A site built mostly from loops poses an awkward chemical problem: a binder has to cover its nonpolar side chains while also accommodating backbone groups and charges that would otherwise face water. Such was the site on AER142Wp, from Eremothecium, approached here with an 87-residue minibinder. All structures and outcomes described here were computed, and none was measured.

Target sequence, possibly a single domain of the protein: MSQKALGEFFGPRTVYFVIGKVYQKGHFANRIVEWFVRRELPVVPVSPHGGAMTVASNAERTLQIQPDLRSAIDALAGSDYENVSVVFVTPPAVSLTLLSELRELRLPLRGVWFQPGAWDSKCTQYGETGLGLPANRVITDCVLVNGDMNYQRSQVKL

Starting binder: NIIISNIKDIKDKKSVKKLLKEIIKVYKEKKKKGEPLKLSEVINVEDKKVKKSKLGILVSNFYENLPWISKEGDEDFIIDQFIDIYF

Predicted complex (target, then binder):
Amino acid sequence: MSQKALGEFFGPRTVYFVIGKVYQKGHFANRIVEWFVRRELPVVPVSPHGGAMTVASNAERTLQIQPDLRSAIDALAGSDYENVSVVFVTPPAVSLTLLSELRELRLPLRGVWFQPGAWDSKCTQYGETGLGLPANRVITDCVLVNGDMNYQRSQVKL
Amino acid sequence: NIIISNIKDIKDKKSVKKLLKEIIKVYKEKKKKGEPLKLSEVINVEDKKVKKSKLGILVSNFYENLPWISKEGDEDFIIDQFIDIYF
């Protein structure tokens, strides 16, 4: 039986950033934020657009969209967390710029996850060499397809 | 055989999706024959305006990801995500 390699993107005391068109209902970035909310995972939507977004779970929730990475980090002030994992739903050039910003901010980074279309070799190489992440914490996959398997397996392993 | 010879005529998401499906189809056909698909067979690599266009950038990135895409299963779902990121 063949299975995809288990990533370590999910972990204990981890907060999740989702970067992309999170404000746009029906967009994959919006659907991915909803995915985290439905699983009660702590998620911060990030987009230069700013504003707020709503997600449908058991009850409708409103989340504030942080306009940049610094604002997203500031929103975590006082939260009981150890590290952050980031989901990219952005064109590769934008993903690469954001990876550079993550390094400059010295965010305690656990992992990065690139959605289909959000990465090229520069992005994955930067994750490993520039950010120093092990390969199993630099994910190229779809959260909506394989997020549950990765999340569930991370809980068993812990 | 350039799959995208008239990039200016492809302006809506439905047409882009049809194009990306065709690229996957050709990639798989060539792979069965043990042949590579060259970028020059997908876009006009000598036309800088094509290469710098939003569609050209999308298609070039899609092309670089074909080995990964062909292994991941639901190609329609993956194509929709590529389109969402660029459009």

The binder met the target mainly through its third and fourth helices. Each mutant carried one swap, made on the running best and compared with it.

## Mutant 1: Phe82 to Leu

Binder Phe82, in the fourth helix, lay against the target's loop residues Pro116 and Gly117. The predicted effect of swapping it to Leu was much weaker binding, and the starting design remained the running best. The mutant could not be placed on the target with confidence, so its contacts were unknown. Proline and glycine offer a shallow surface, which a flat aromatic ring probably covered better than a branched chain could.

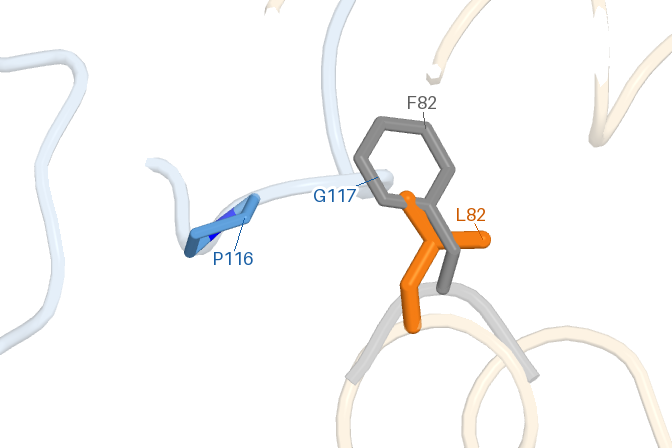
Phe82 to Leu beside target Pro116 and Gly117, with the old side chain gray, the new one orange and the target's residues blue. Each close-up shows one of several predicted models, with close polar atoms joined by dashes; the text follows the consensus of the predictions, so the two can differ.

## Mutant 2: Phe77 to Ile

Binder Phe77, also in the fourth helix, touched the target's Phe28, Cys142, Leu144 and Val145. The model said that swapping it to Ile strengthened the interface, and this mutant became the running best. Ile77 kept only Phe28 and Val145, so the extent of contact did not explain the gain. A more compact nonpolar side chain may have fitted between those two more comfortably.

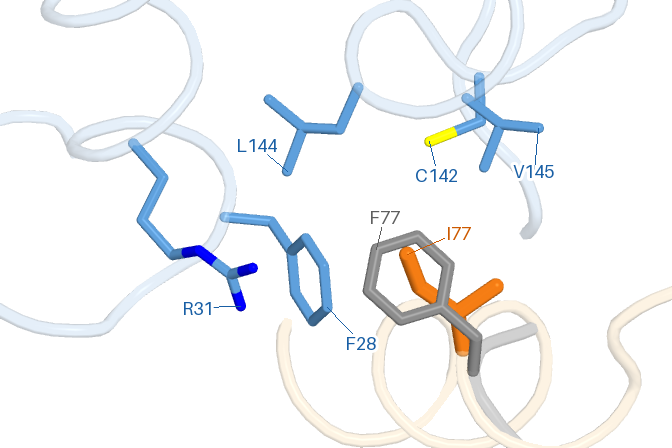
Phe77 to Ile, with target Phe28, Arg31, Cys142, Leu144 and Val145.

## Mutant 3: Asn65 to Leu

In the third helix, binder Asn65 rested on the target's Trp119. Following the swap to Leu, the binder was predicted to bind less tightly than the running best, and Asn stayed. Leu65 still touched Trp119, leaving no obvious cause in the contacts. Perhaps the position was partly exposed and suited a polar amide, despite its aromatic neighbor.

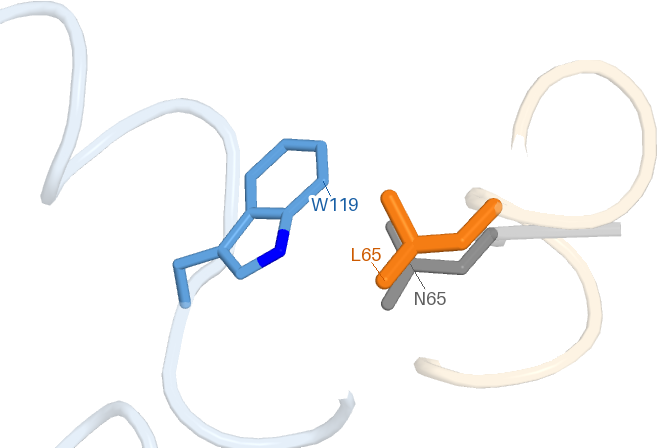
Asn65 to Leu, with target Trp119.

## Mutant 4: Ile77 to Asp

The binder's recently added Ile77 sat against target Phe28 and Val145. The computed effect of a swap to Asp was weaker binding, so Ile was retained. Asp77 reached Phe28 but not Val145, and binder Asp84 lost its hydrogen bond to the Phe28 backbone. A carboxylate is costly to strip of water, and this nonpolar patch presumably offered nothing in return.

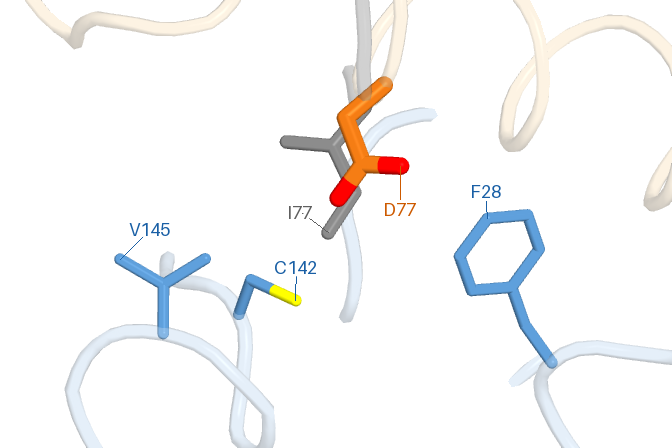
Ile77 to Asp, with target Phe28, Cys142 and Val145.

## Mutant 5: Asp74 to Phe

Binder Asp74, in the loop between the third and fourth helices, had no lasting contact with the target. According to the model, swapping it to Phe strengthened the interface, and the swap joined Ile77 in the running best. Phe74 settled against target Val145, although binder Tyr86 lost touch with target Pro91. The ring probably extended the nonpolar cover begun by Ile77, and removing an acid near target Asp141 may also have helped.

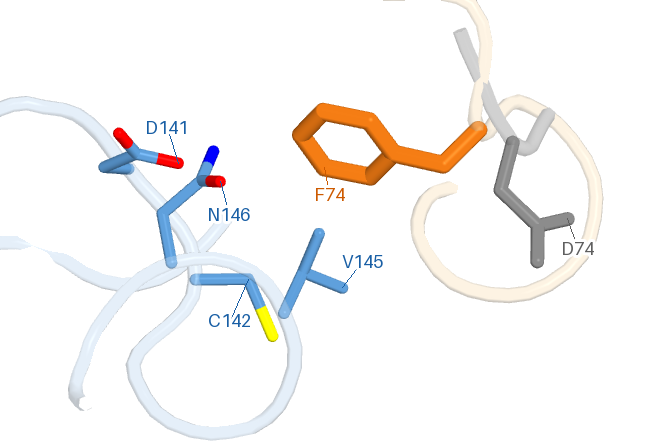
Asp74 to Phe, with target Asp141, Cys142, Val145 and Asn146.

## Mutant 6: Phe82 to Ile

Binder Phe82, the ring over target Pro116 and Gly117, was next swapped to Ile. With this change, the binder was expected to bind far less tightly, and Phe was kept. Ile82 touched both residues, but the third helix's contacts rearranged. Binder Asn65 and Trp68 left target Trp119, binder Glu64 met it instead, and binder Asn61 hydrogen-bonded to the target backbone at Gly117 and Trp119. Together with the Leu result, this suggested that the ring's shape helped seat the binder in a way that hydrophobicity alone could not.

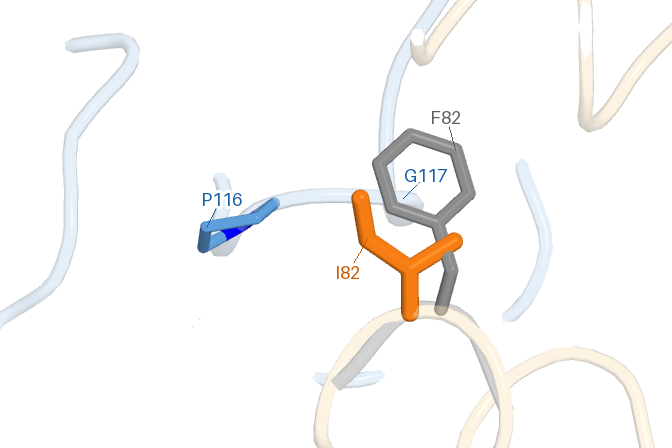
Phe82 to Ile, with target Pro116 and Gly117.

## Mutant 7: Asn65 to Ile

Binder Asn65, against target Trp119, was swapped to Ile. The predicted effect was much weaker binding, and the running best stood. Ile65 maintained the Trp119 contact, while binder Glu64 gained a hydrogen bond to target Ser121 but also approached the like-charged target Asp120. That repulsion may have added to the cost of losing the amide, as may Ile's branching close to the helix backbone.

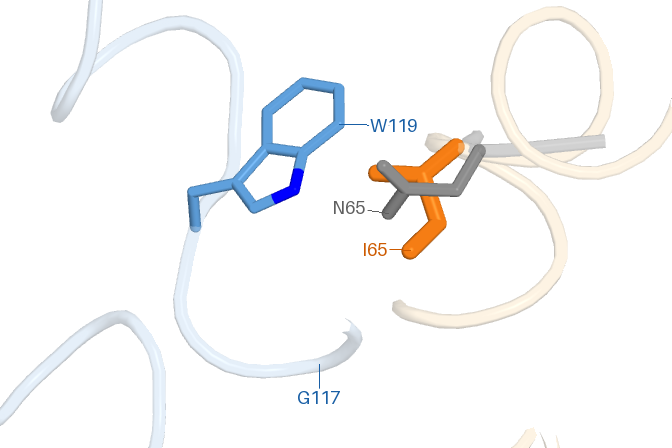
Asn65 to Ile, with target Gly117 and Trp119.

## Mutant 8: Phe74 to Ile

The binder's loop residue Phe74 leaned on target Val145. The model indicated that swapping it to Ile weakened the interface, so Phe remained. Ile74 only grazed Val145. Elsewhere, binder Asn61 gained a hydrogen bond to the backbone of target Trp119, and binder Glu72 moved away from target Asp141, but these changes did not compensate. From this loop, the longer reach of the ring seemed to matter.

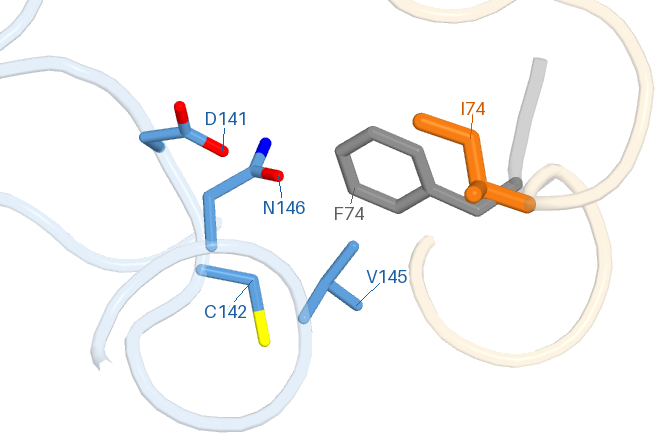
Phe74 to Ile, with target Asp141, Cys142, Val145 and Asn146.

## Mutant 9: Glu72 to Lys

Binder Glu72, in the third helix, formed a salt bridge with target Lys4 but also lay near the negative charge of target Asp141. Following the swap to Lys, the binder was predicted to bind more tightly, and this mutant became the running best. Lys72 gave up Lys4, formed a salt bridge with Asp141 and hydrogen-bonded to the backbone of target Thr140. Binder Phe74 now also touched target Cys142. Turning a repulsion into an attraction probably outweighed the lost pairing.

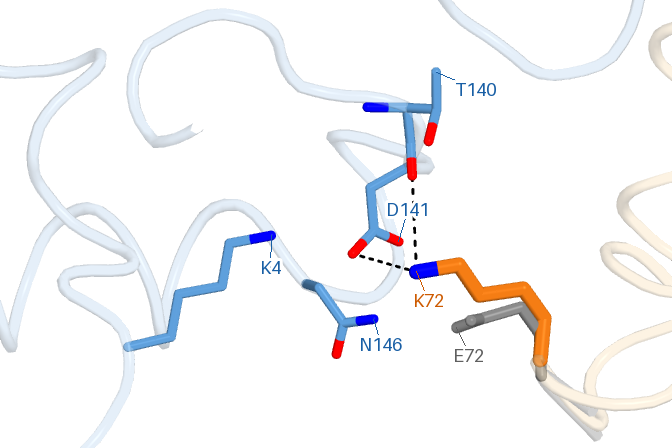
Glu72 to Lys, with target Lys4, Thr140, Asp141 and Asn146.

## Mutant 10: Asn65 to Gln

Binder Asn65, still resting on target Trp119, was swapped to Gln. The expected effect was neither stronger nor weaker binding, and Asn stayed. Gln65 lay against Trp119 and added a hydrogen bond to its backbone, without evident benefit. Since both amides were tolerated and Leu and Ile were not, polarity appeared to matter more here than length.

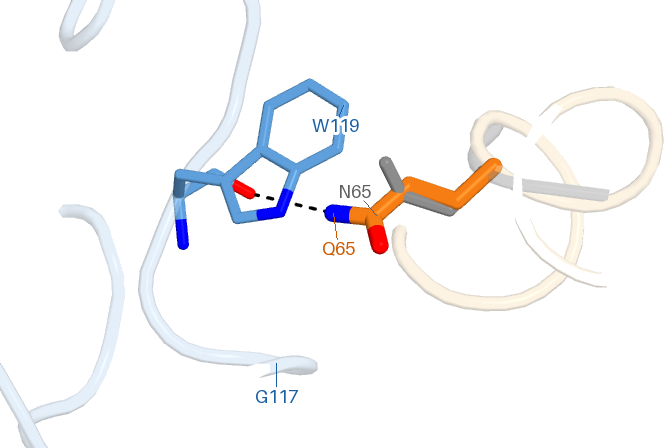
Asn65 to Gln, with target Gly117 and Trp119.

## Mutant 11: Pro36 to Lys

Pro36 occupied a binder loop and made no regular contact with the target. The model said that a swap to Lys left the interface intact, and the running best was unchanged. Lys36 found no partner either, probably being too remote for its charge to count.

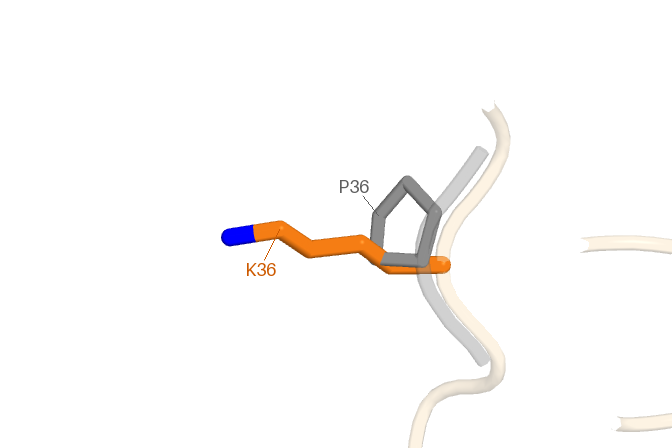
Pro36 to Lys, with no target residue near enough to be drawn.

## Mutant 12: Trp68 to Phe

Binder Trp68, in the third helix, spanned target Pro116, Trp119 and Thr140, and in the running best it also hydrogen-bonded to Thr140. After a swap to Phe, the binder was expected to bind far less tightly, so Trp was retained. Phe68 merely brushed Thr140. Binder Lys72 lost its hydrogen bond to that residue's backbone, and binder Phe74 lost target Cys142. The smaller ring, lacking the indole's NH donor, apparently could neither bridge the site nor support neighboring contacts.

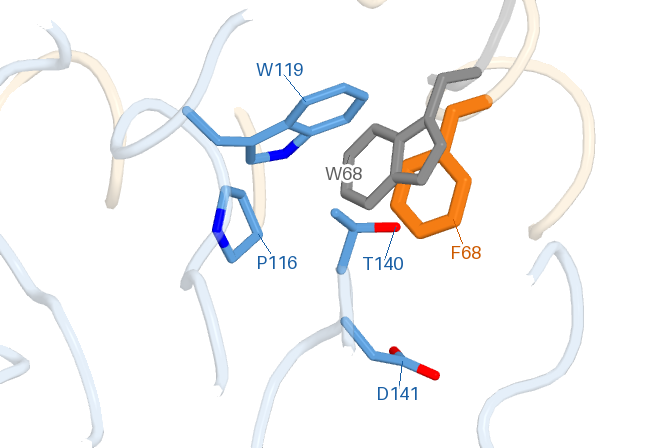
Trp68 to Phe, with target Pro116, Trp119, Thr140 and Asp141.

## Mutant 13: Trp68 to Asn

The same binder Trp68, lying across target Pro116, Trp119 and Thr140, was swapped to Asn. The modelled effect was much weaker binding, and Trp again stayed. Asn68 held no consistent contact with the target. Binder Lys72 lost both its hydrogen bond and its salt bridge, and binder Phe74 left target Cys142. A donor without the indole's bulk seemed no more useful than a smaller ring without its donor.

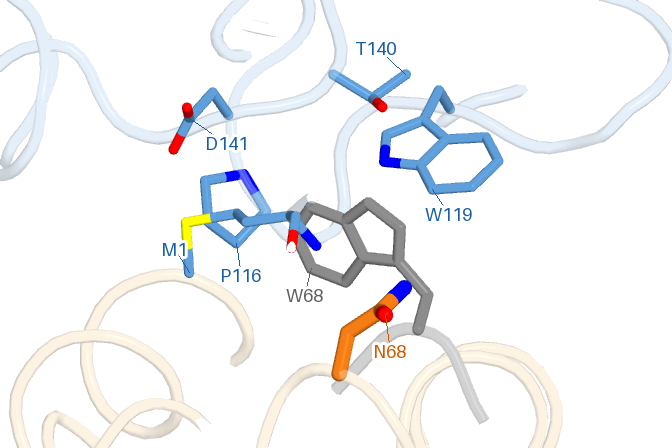
Trp68 to Asn, with target Met1, Pro116, Trp119, Thr140 and Asp141.

## Mutant 14: Ile10 to Tyr

Binder Ile10, in a loop near the N-terminus, did not engage the target. In the model, swapping it to Tyr left the interface about as strong as before, and the swap was not carried forward. Tyr10 also stayed clear of the target, so its ring presumably had nothing to add.

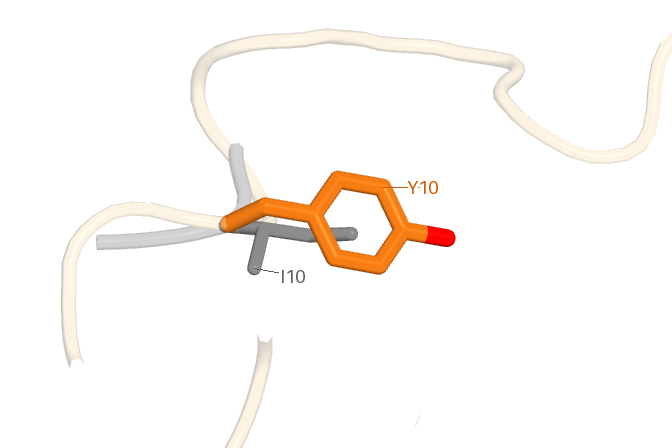
Ile10 to Tyr, with no target residue within drawing range.

## Mutant 15: Val45 to Glu

Binder Val45 sat in another loop, without a stable target contact. Following the swap to Glu, the binder was predicted to bind about as tightly as the running best, which kept Val. Glu45 formed no persistent contact, and its charge was probably too distant to matter.

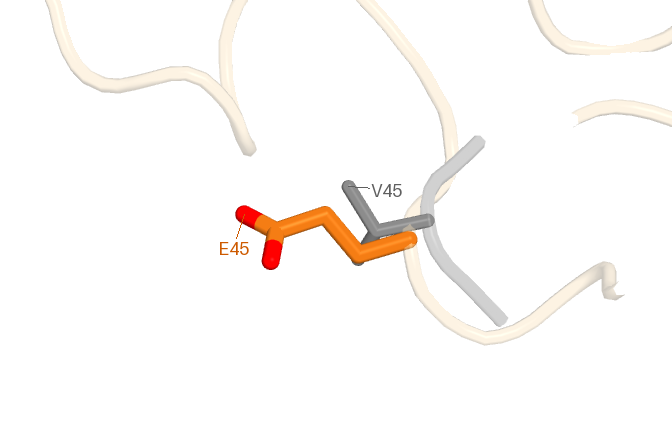
Val45 to Glu, with no target residue close enough to appear.

## The final design

The best design overall was mutant 9, combining Phe77 to Ile, Asp74 to Phe and Glu72 to Lys. It was predicted to bind far better than the starting design, with a confidently modelled interface.

Final binder: NIIISNIKDIKDKKSVKKLLKEIIKVYKEKKKKGEPLKLSEVINVEDKKVKKSKLGILVSNFYENLPWISKKGFEDIIIDQFIDIYF

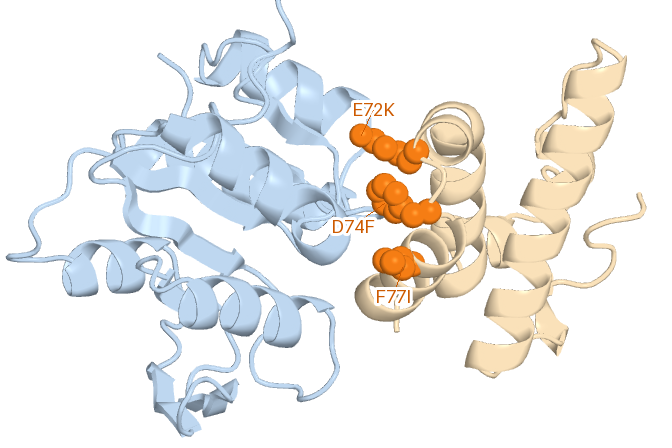
The whole final complex, with the target pale blue, the binder pale orange and the side chains that differ from the start as orange spheres.

## What this target wanted

The predictions favored two aromatic anchors on the binder: Trp68 across target Pro116, Trp119 and Thr140, and Phe82 over target Pro116 and Gly117. Around target Val145, they favored a compact nonpolar residue at binder position 77 and a long-reaching ring at 74. Binder position 72 did better with a positive charge facing target Asp141, and position 65 with an amide beside target Trp119.

The binder's Ile78, Asp80, Gln81, Asp84, Ile85, Tyr86 and Phe87 completed the modelled interface, including hydrogen bonds to target Lys21, His27, Phe28 and Gln115. None was swapped, so their preferences remained untested.

The predictions argued against shrinking either anchor, putting Leu or Ile at binder position 65, or placing acids at 72, 74 or 77. Swaps in the binder's remote loops made little predicted difference.